Tyr128 sits on one strand of the target, ribosomal-protein-alanine acetyltransferase from Halieaceae, hemmed in by aromatic rings and an arginine from a 67-residue helical minibinder. All structures and binding outcomes described here are computed predictions, not experimental measurements.

Target sequence: MTLQPLTTAQAEKTLGALYVEETVPTLHFLVGLLSQPHYRAWSLVAEGHALGAIWYQCVEQQAELLDLRVSRGLRRSGYGRTLLKETLSVIGQDDVRTVDLEVRESNVSARSLYGKMGFELTGRRQNYYPLPTGEREDAILMSLTLQATEKLE

Starting binder: MRESFRRIRRRLRRGDPEAAHDELRDLYYEMRGEYGFGTERADDREYNELLREYHELLREIRRELRR

The binder's second helix covers that tyrosine and pairs charges with the target's Glu64, Glu102 and Arg125, while the third helix runs from target His28 past Tyr39 to Val59 and Glu60. Every replacement below is in the binder, and the residues it touches belong to the target.

The first mutant combines Tyr29 to Phe, Phe37 to His and Leu51 to Thr. Tyr29 lies against the target's Glu102, Arg125, Tyr128 and Leu141, Phe37 against Val24, Tyr128, Tyr129 and Pro130, and Leu51 against Gln36 and Tyr39. The mutant scores below the starting design and finds no reliable binding position. Making two nonpolar contacts more polar may be responsible, though the effects cannot be separated.

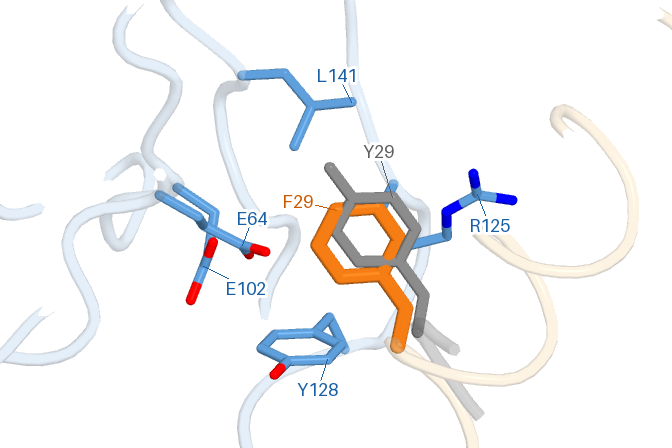
Binder Tyr29 to Phe beside target Glu102, Arg125, Tyr128 and Leu141, with the old side chain gray, the new one orange and target residues blue. Only one of the repeated predictions is pictured each time, with dashes for its possible hydrogen bonds; only those that persist from model to model count as bonds in the text.

Phe37 to Ser comes with Leu58 to Phe and Arg63 to Gln. Besides the ring at 37, this alters a contact with target Val59 and a salt bridge to Glu60. Predicted affinity is lower, and the binder's placement is uncertain. Lost ring surface, added bulk and lost charge are all possible causes.

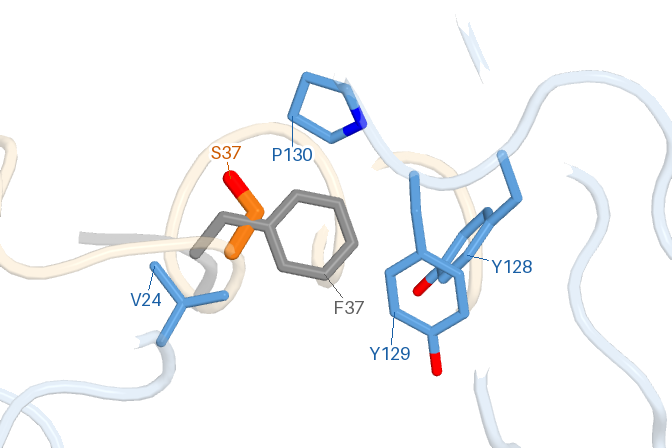
Binder Phe37 to Ser, with target Val24, Tyr128, Tyr129 and Pro130.

Tyr29 to Ser, alone, removes the ring beside the target's Arg125, Tyr128 and Leu141. It is predicted to destabilize the complex, and no trustworthy arrangement emerges. Serine is probably too small to cover that patch.

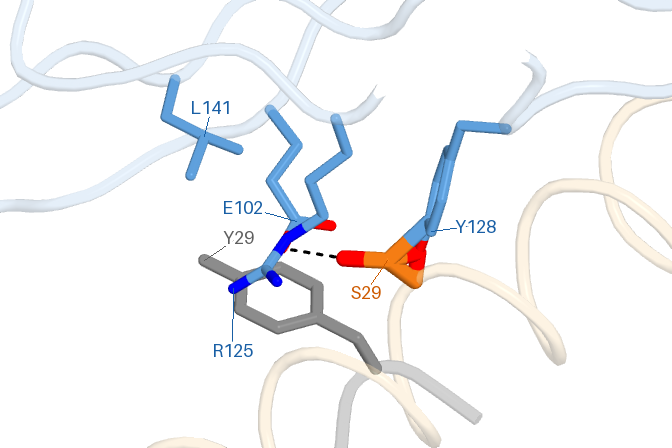
Binder Tyr29 to Ser, with target Glu102, Arg125, Tyr128 and Leu141.

Leu58 to Trp enlarges a side chain resting on target Val59. This mutant scores below the starting design, with its placement unresolved. The indole may be too bulky for the space.

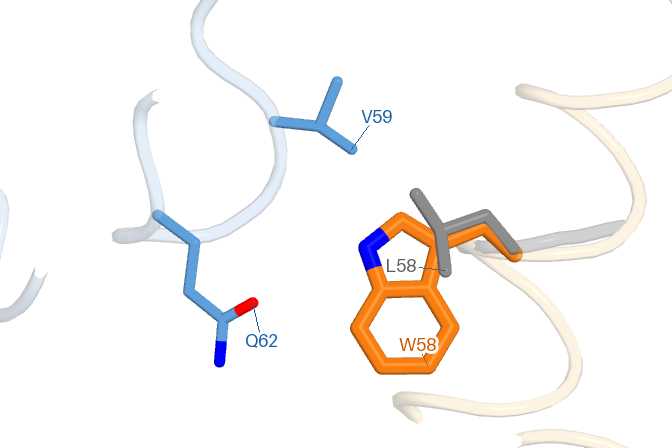
Binder Leu58 to Trp near target Val59 and Gln62.

Tyr29 to Phe returns with Gly36 to Leu and Phe37 to Tyr. The two original rings flank target Tyr128, while Gly36 only grazes the target's Pro25 and Phe29. Predicted affinity is far higher, and this becomes the running best. Both new rings keep their predecessors' partners, and Leu36 reaches the target's Val24 and Phe29. Leucine plausibly fills empty space and steadies the helix, but no replacement can be credited alone.

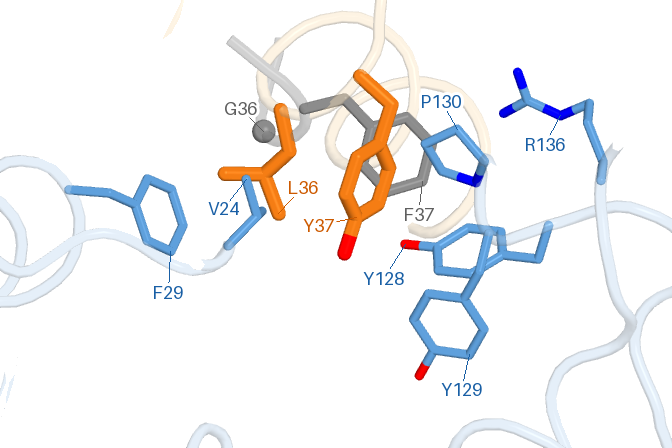
Binder Phe37 to Tyr and Gly36 to Leu, with target Val24, Phe29, Tyr128, Tyr129 and Pro130.

On this new background come Leu51 to Thr, His55 to Phe and Arg59 to Ile. Leu51 touches target Gln36 and Tyr39, His55 hydrogen-bonds to Tyr39 and Gln57, and Arg59 leans on Glu60. The combination is predicted to be damaging. Thr51 bonds to Tyr39 and Ile59 still meets Glu60, but Phe55 can only pack, against His38, Gln57 and Val59. Losing the histidine's hydrogen bonds may contribute.

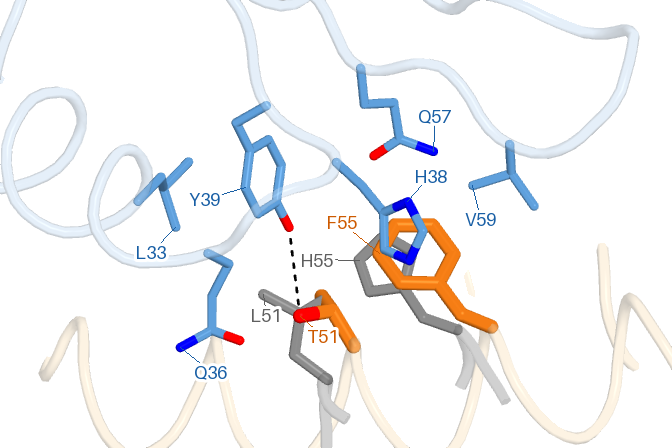
Binder His55 to Phe and Leu51 to Thr, with target Gln36, His38, Tyr39, Gln57 and Val59.

Arg59 to Ile by itself changes the residue lying on target Glu60. It scores below the running best. The isoleucine settles on Val59, while the binder's Arg32, Tyr35 and Leu36 each lose a contact, perhaps reflecting a shift of the whole binder.

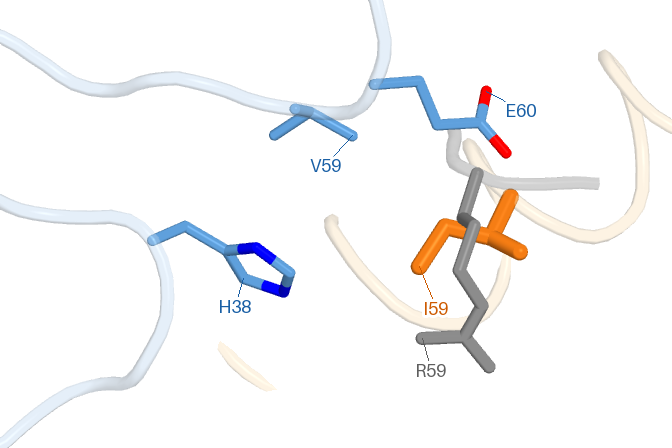
Binder Arg59 to Ile near target His38, Val59 and Glu60.

Arg62 to Phe replaces a residue that hydrogen-bonds to the backbone of target Val59 and touches Glu60 and Gln62. Predicted affinity is essentially unchanged, and the running best stands. The ring lies on Glu60 and Gln62, where packing may offset the lost bond.

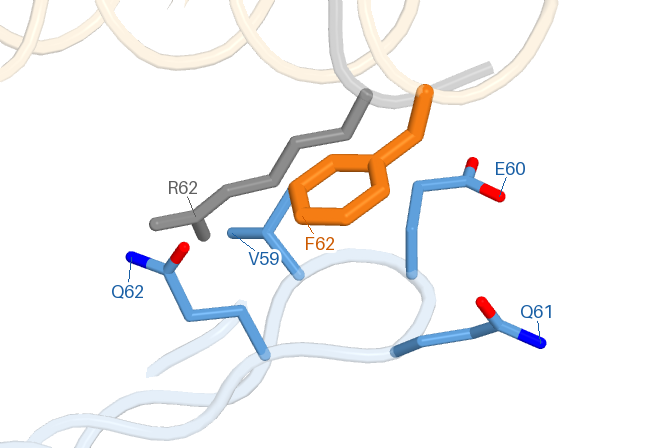
Binder Arg62 to Phe, with target Val59, Glu60 and Gln62.

Arg32 to Lys alters the residue that forms salt bridges with the target's Glu64 and Glu102 and hydrogen-bonds to Tyr128. It is predicted to stabilize the complex and is carried forward. Lysine keeps the salt bridges, Tyr128 now bonds to the backbone of binder Phe29, and the binder's Leu36 and Tyr37 shift onto Pro25. The compact ammonium group may fit between the glutamates better than a broad guanidinium.

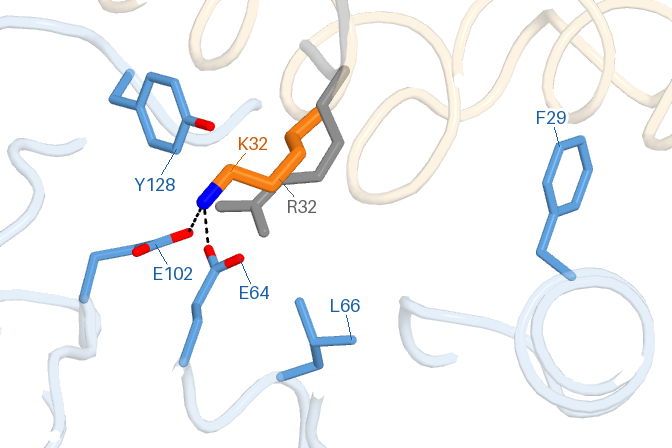
Binder Arg32 to Lys, with target Glu64, Glu102 and Tyr128.

Asn48 to Leu changes a residue hydrogen-bonded to target Gln36 and the backbone of Gly32. The replacement is predicted to be tolerated, without gain, and is not kept. Leucine nestles against Gly32, Leu33 and Gln36, apparently an even trade of polar bonds for packing.

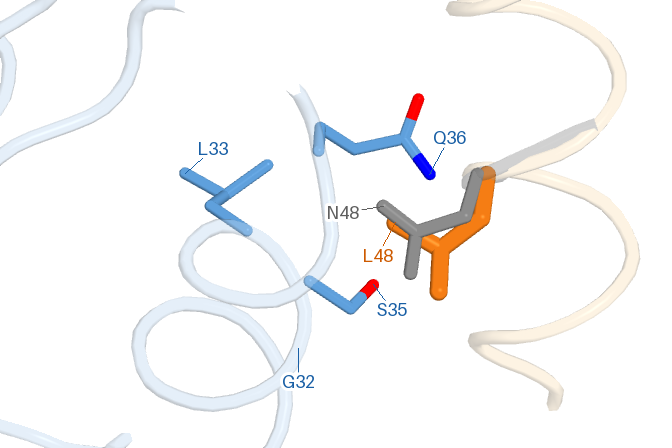
Binder Asn48 to Leu, with target Gly32, Leu33 and Gln36.

Arg59 to Ile is made again, now with Lys32 present and the arginine holding no lasting target contact. Predicted affinity is higher, making this the running best. Ile59 rests on target Val59, and no contacts are lost elsewhere. The same replacement probably helps here because it adds nonpolar contact without the losses seen earlier.

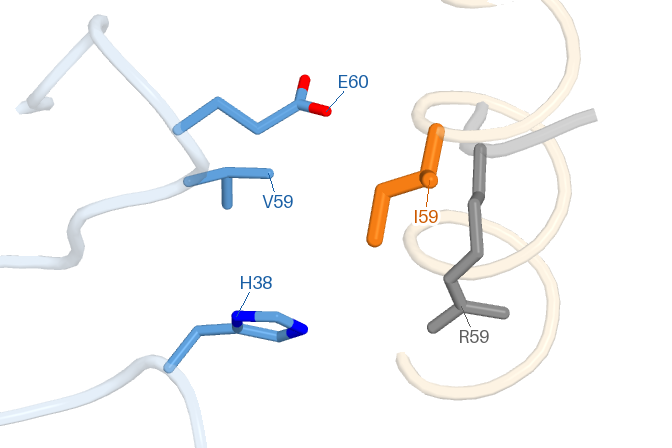
Binder Arg59 to Ile in the Lys32 background, near target His38, Val59 and Glu60.

Asp43 to Ile alters a loop residue that only brushes target Phe29. It is predicted to destabilize the complex. Isoleucine finds no steady partner, and the binder's Gly33, Tyr35 and Asp44 lose contacts. The effect looks indirect, possibly through the shape of the loop.

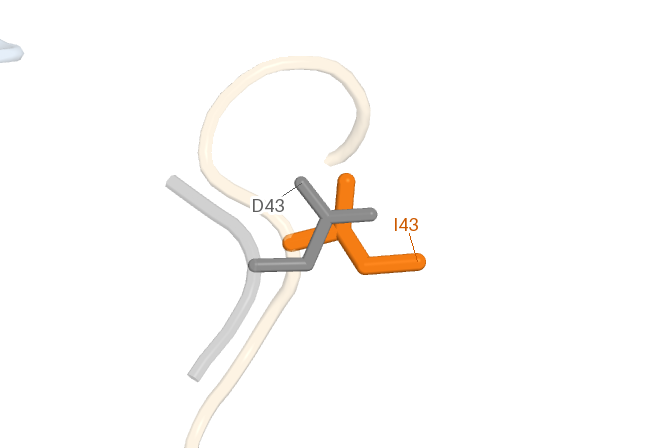
Binder Asp43 to Ile, with no target residue near enough to draw.

Gly33 to Ala, Ala42 to Gly and Leu51 to Val come together. The Gly33 backbone bonds to target Tyr128, Ala42 skims the target's His28 and Phe29, and Leu51 touches Gln36 and Tyr39. The mutant scores level with the running best and is set aside. Ala33 presses on Tyr128, Gly42 remains marginal and Val51 retains Tyr39, so small gains and losses may cancel.

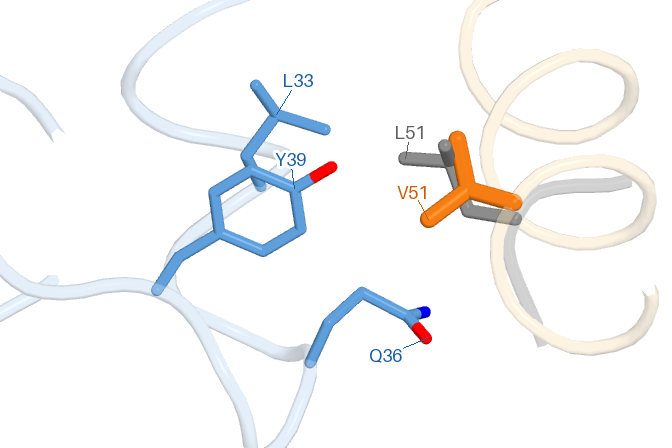
Binder Leu51 to Val, with target Leu33, Gln36 and Tyr39.

Ala42 to Trp accompanies His55 to Tyr and Arg62 to Tyr. Ala42 is peripheral, His55 touches target His38, Tyr39 and Gln57, and Arg62 makes polar bonds to Val59, Glu60 and Gln62. Predicted affinity is far lower. Trp42 has no stable partner, Tyr55 keeps the Gln57 bond but leaves Tyr39, and Tyr62 merely packs. Contacts along the second helix also move, suggesting that the added bulk unseats the binder.

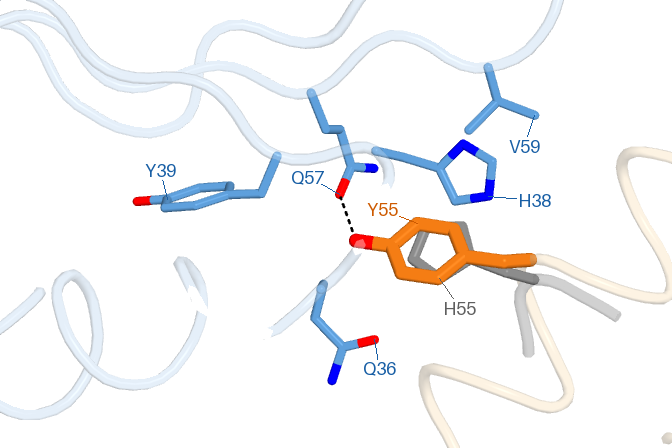
Binder His55 to Tyr, with target His38, Tyr39, Gln57 and Val59.

Tyr35 to Ala, Leu36 to Phe and Leu51 to Ala redistribute bulk. Tyr35 and Leu36 lie on target Phe29, Leu36 also on Pro25, and Leu51 on Gln36 and Tyr39. The set is predicted to be neutral and is not adopted. Ala35 still meets target Phe29, and Phe36 extends to Leu33 and Leu66. That extra surface may compensate for Ala51 scarcely reaching Tyr39 and for lost bonds to Tyr128 and Glu102.

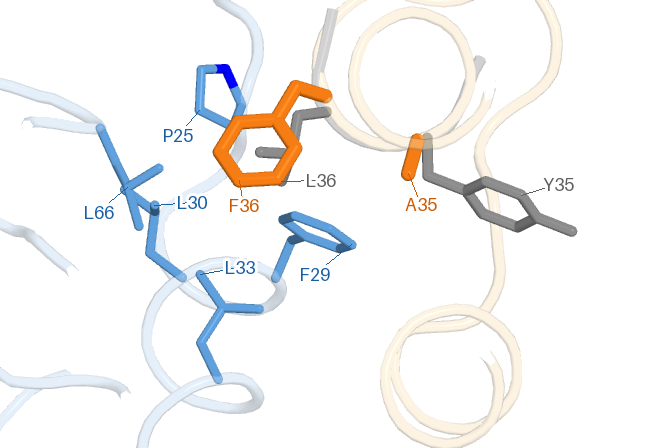
Binder Leu36 to Phe and Tyr35 to Ala, with target Pro25, Phe29, Leu33 and Leu66.

Asp44 to Leu replaces a residue that hydrogen-bonds to target His28 and touches target Phe29. Predicted affinity hardly moves, so aspartate stays. Leucine covers both residues and Gly32, presumably making up for the bond.

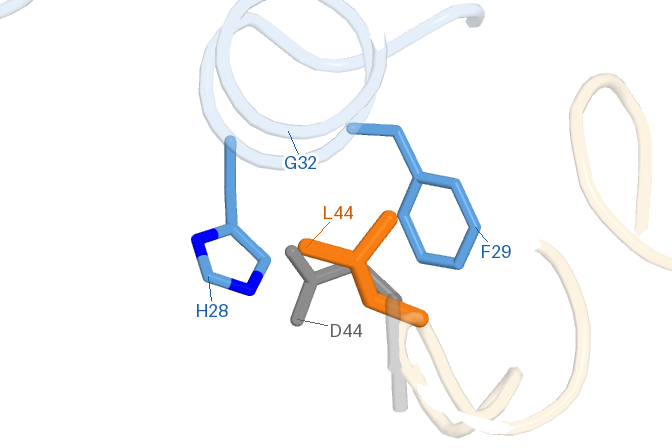
Binder Asp44 to Leu, with target His28, Phe29 and Gly32.

Tyr37 to Trp is joined by Asn48 to Lys and Arg52 to Gly. Tyr37 bonds to target Glu102 and packs against Val24, Pro25, Tyr128 and Tyr129; Asn48 bonds to Gly32 and Gln36, which Arg52 just grazes. This mutant scores below the running best. Trp37 gains Pro130 but gives up Glu102, Pro25 and Tyr128, Lys48 bonds to Gly32 and Ser35, and Gly52 has no steady contact. A displaced ring or a glycine-weakened helix could be the cause.

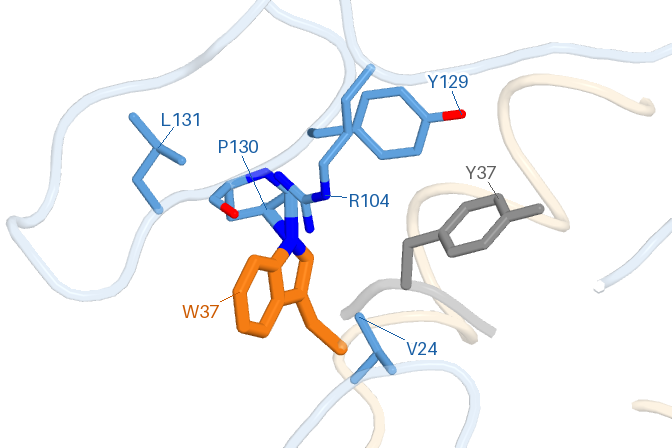
Binder Tyr37 to Trp, with target Val24, Tyr129 and Pro130.

Phe29 to Leu is combined with Ala42 to Tyr and Asp43 to Met. Binder Phe29 covers target Arg125, Tyr128 and Leu141, while the loop pair hardly reaches the target. The result is predicted to be damaging. Tyr42 meets target His28 and Met43 meets target Phe29 and Leu33, but Leu29 stops packing on Tyr128 and Leu141. As with serine, the missing ring is a likely factor.

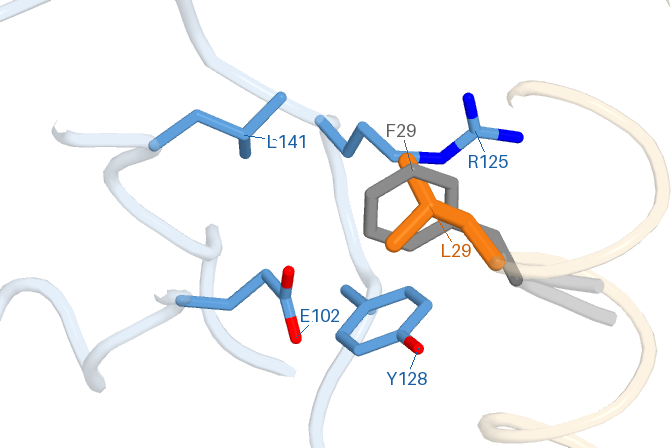
Binder Phe29 to Leu, with target Glu102, Arg125, Tyr128 and Leu141.

Asn48 to Val, Arg52 to Asn and Arg62 to Trp change the hydrogen-bonding partner of target Gly32 and Gln36, a marginal neighbor of Gln36, and the salt bridge to Glu60. Predicted affinity is lower. Asn52 bonds to Gln36, but Val48 and Trp62 offer only packing. Since other nonpolar replacements at 48 and 62 are tolerated singly, shape or accumulated losses may matter here.

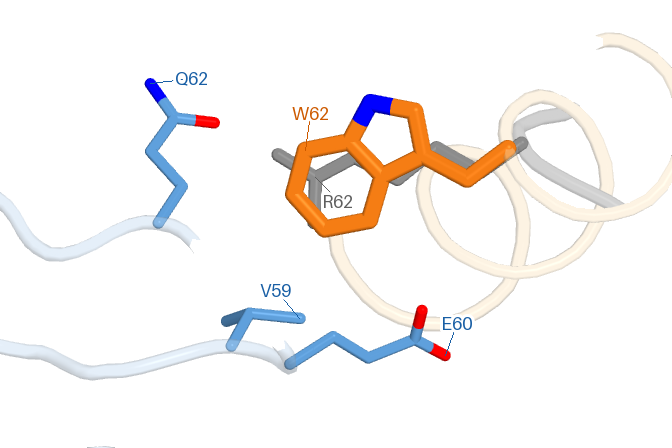
Binder Arg62 to Trp, with target Val59, Glu60 and Gln62.

The best design overall carries Tyr29 to Phe, Arg32 to Lys, Gly36 to Leu, Phe37 to Tyr and Arg59 to Ile. Its predicted affinity is far higher than that of the start, and its interface is modelled with confidence.

Final binder: MRESFRRIRRRLRRGDPEAAHDELRDLYFEMKGEYLYGTERADDREYNELLREYHELLIEIRRELRR

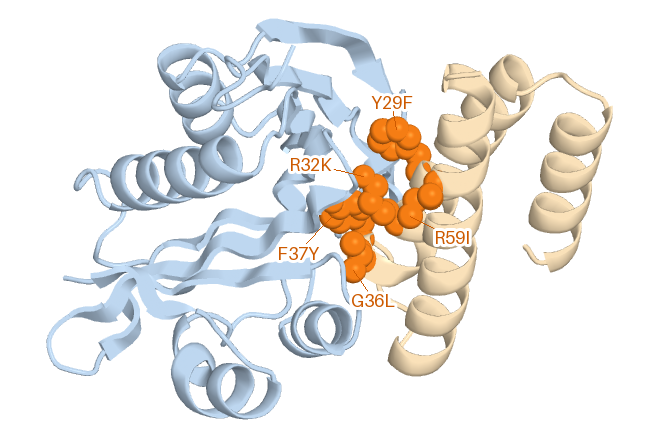
The final complex, with the target pale blue, the binder pale orange and the replaced side chains as orange spheres.

The predictions favor a binder that flanks target Tyr128 with six-membered aromatic rings at 29 and 37, sets lysine at 32 between the target's Glu64 and Glu102, and covers the target's Pro25 and Phe29 with a large nonpolar residue at 36. Binder Asp26 and Tyr28, never varied, supply polar bonds to target Arg125, Gln57 and Glu64. On the third helix, the favored design keeps histidine at 55 and meets target Val59 with leucine at 58 and, once Lys32 is present, isoleucine at 59. Binder positions 44, 48, 51 and 62 appear more forgiving. The predictions argue against serine at 29, tryptophan at 58 and isoleucine at 43 and, less firmly because they occur only in combinations, against bulky rings at 42 and 55.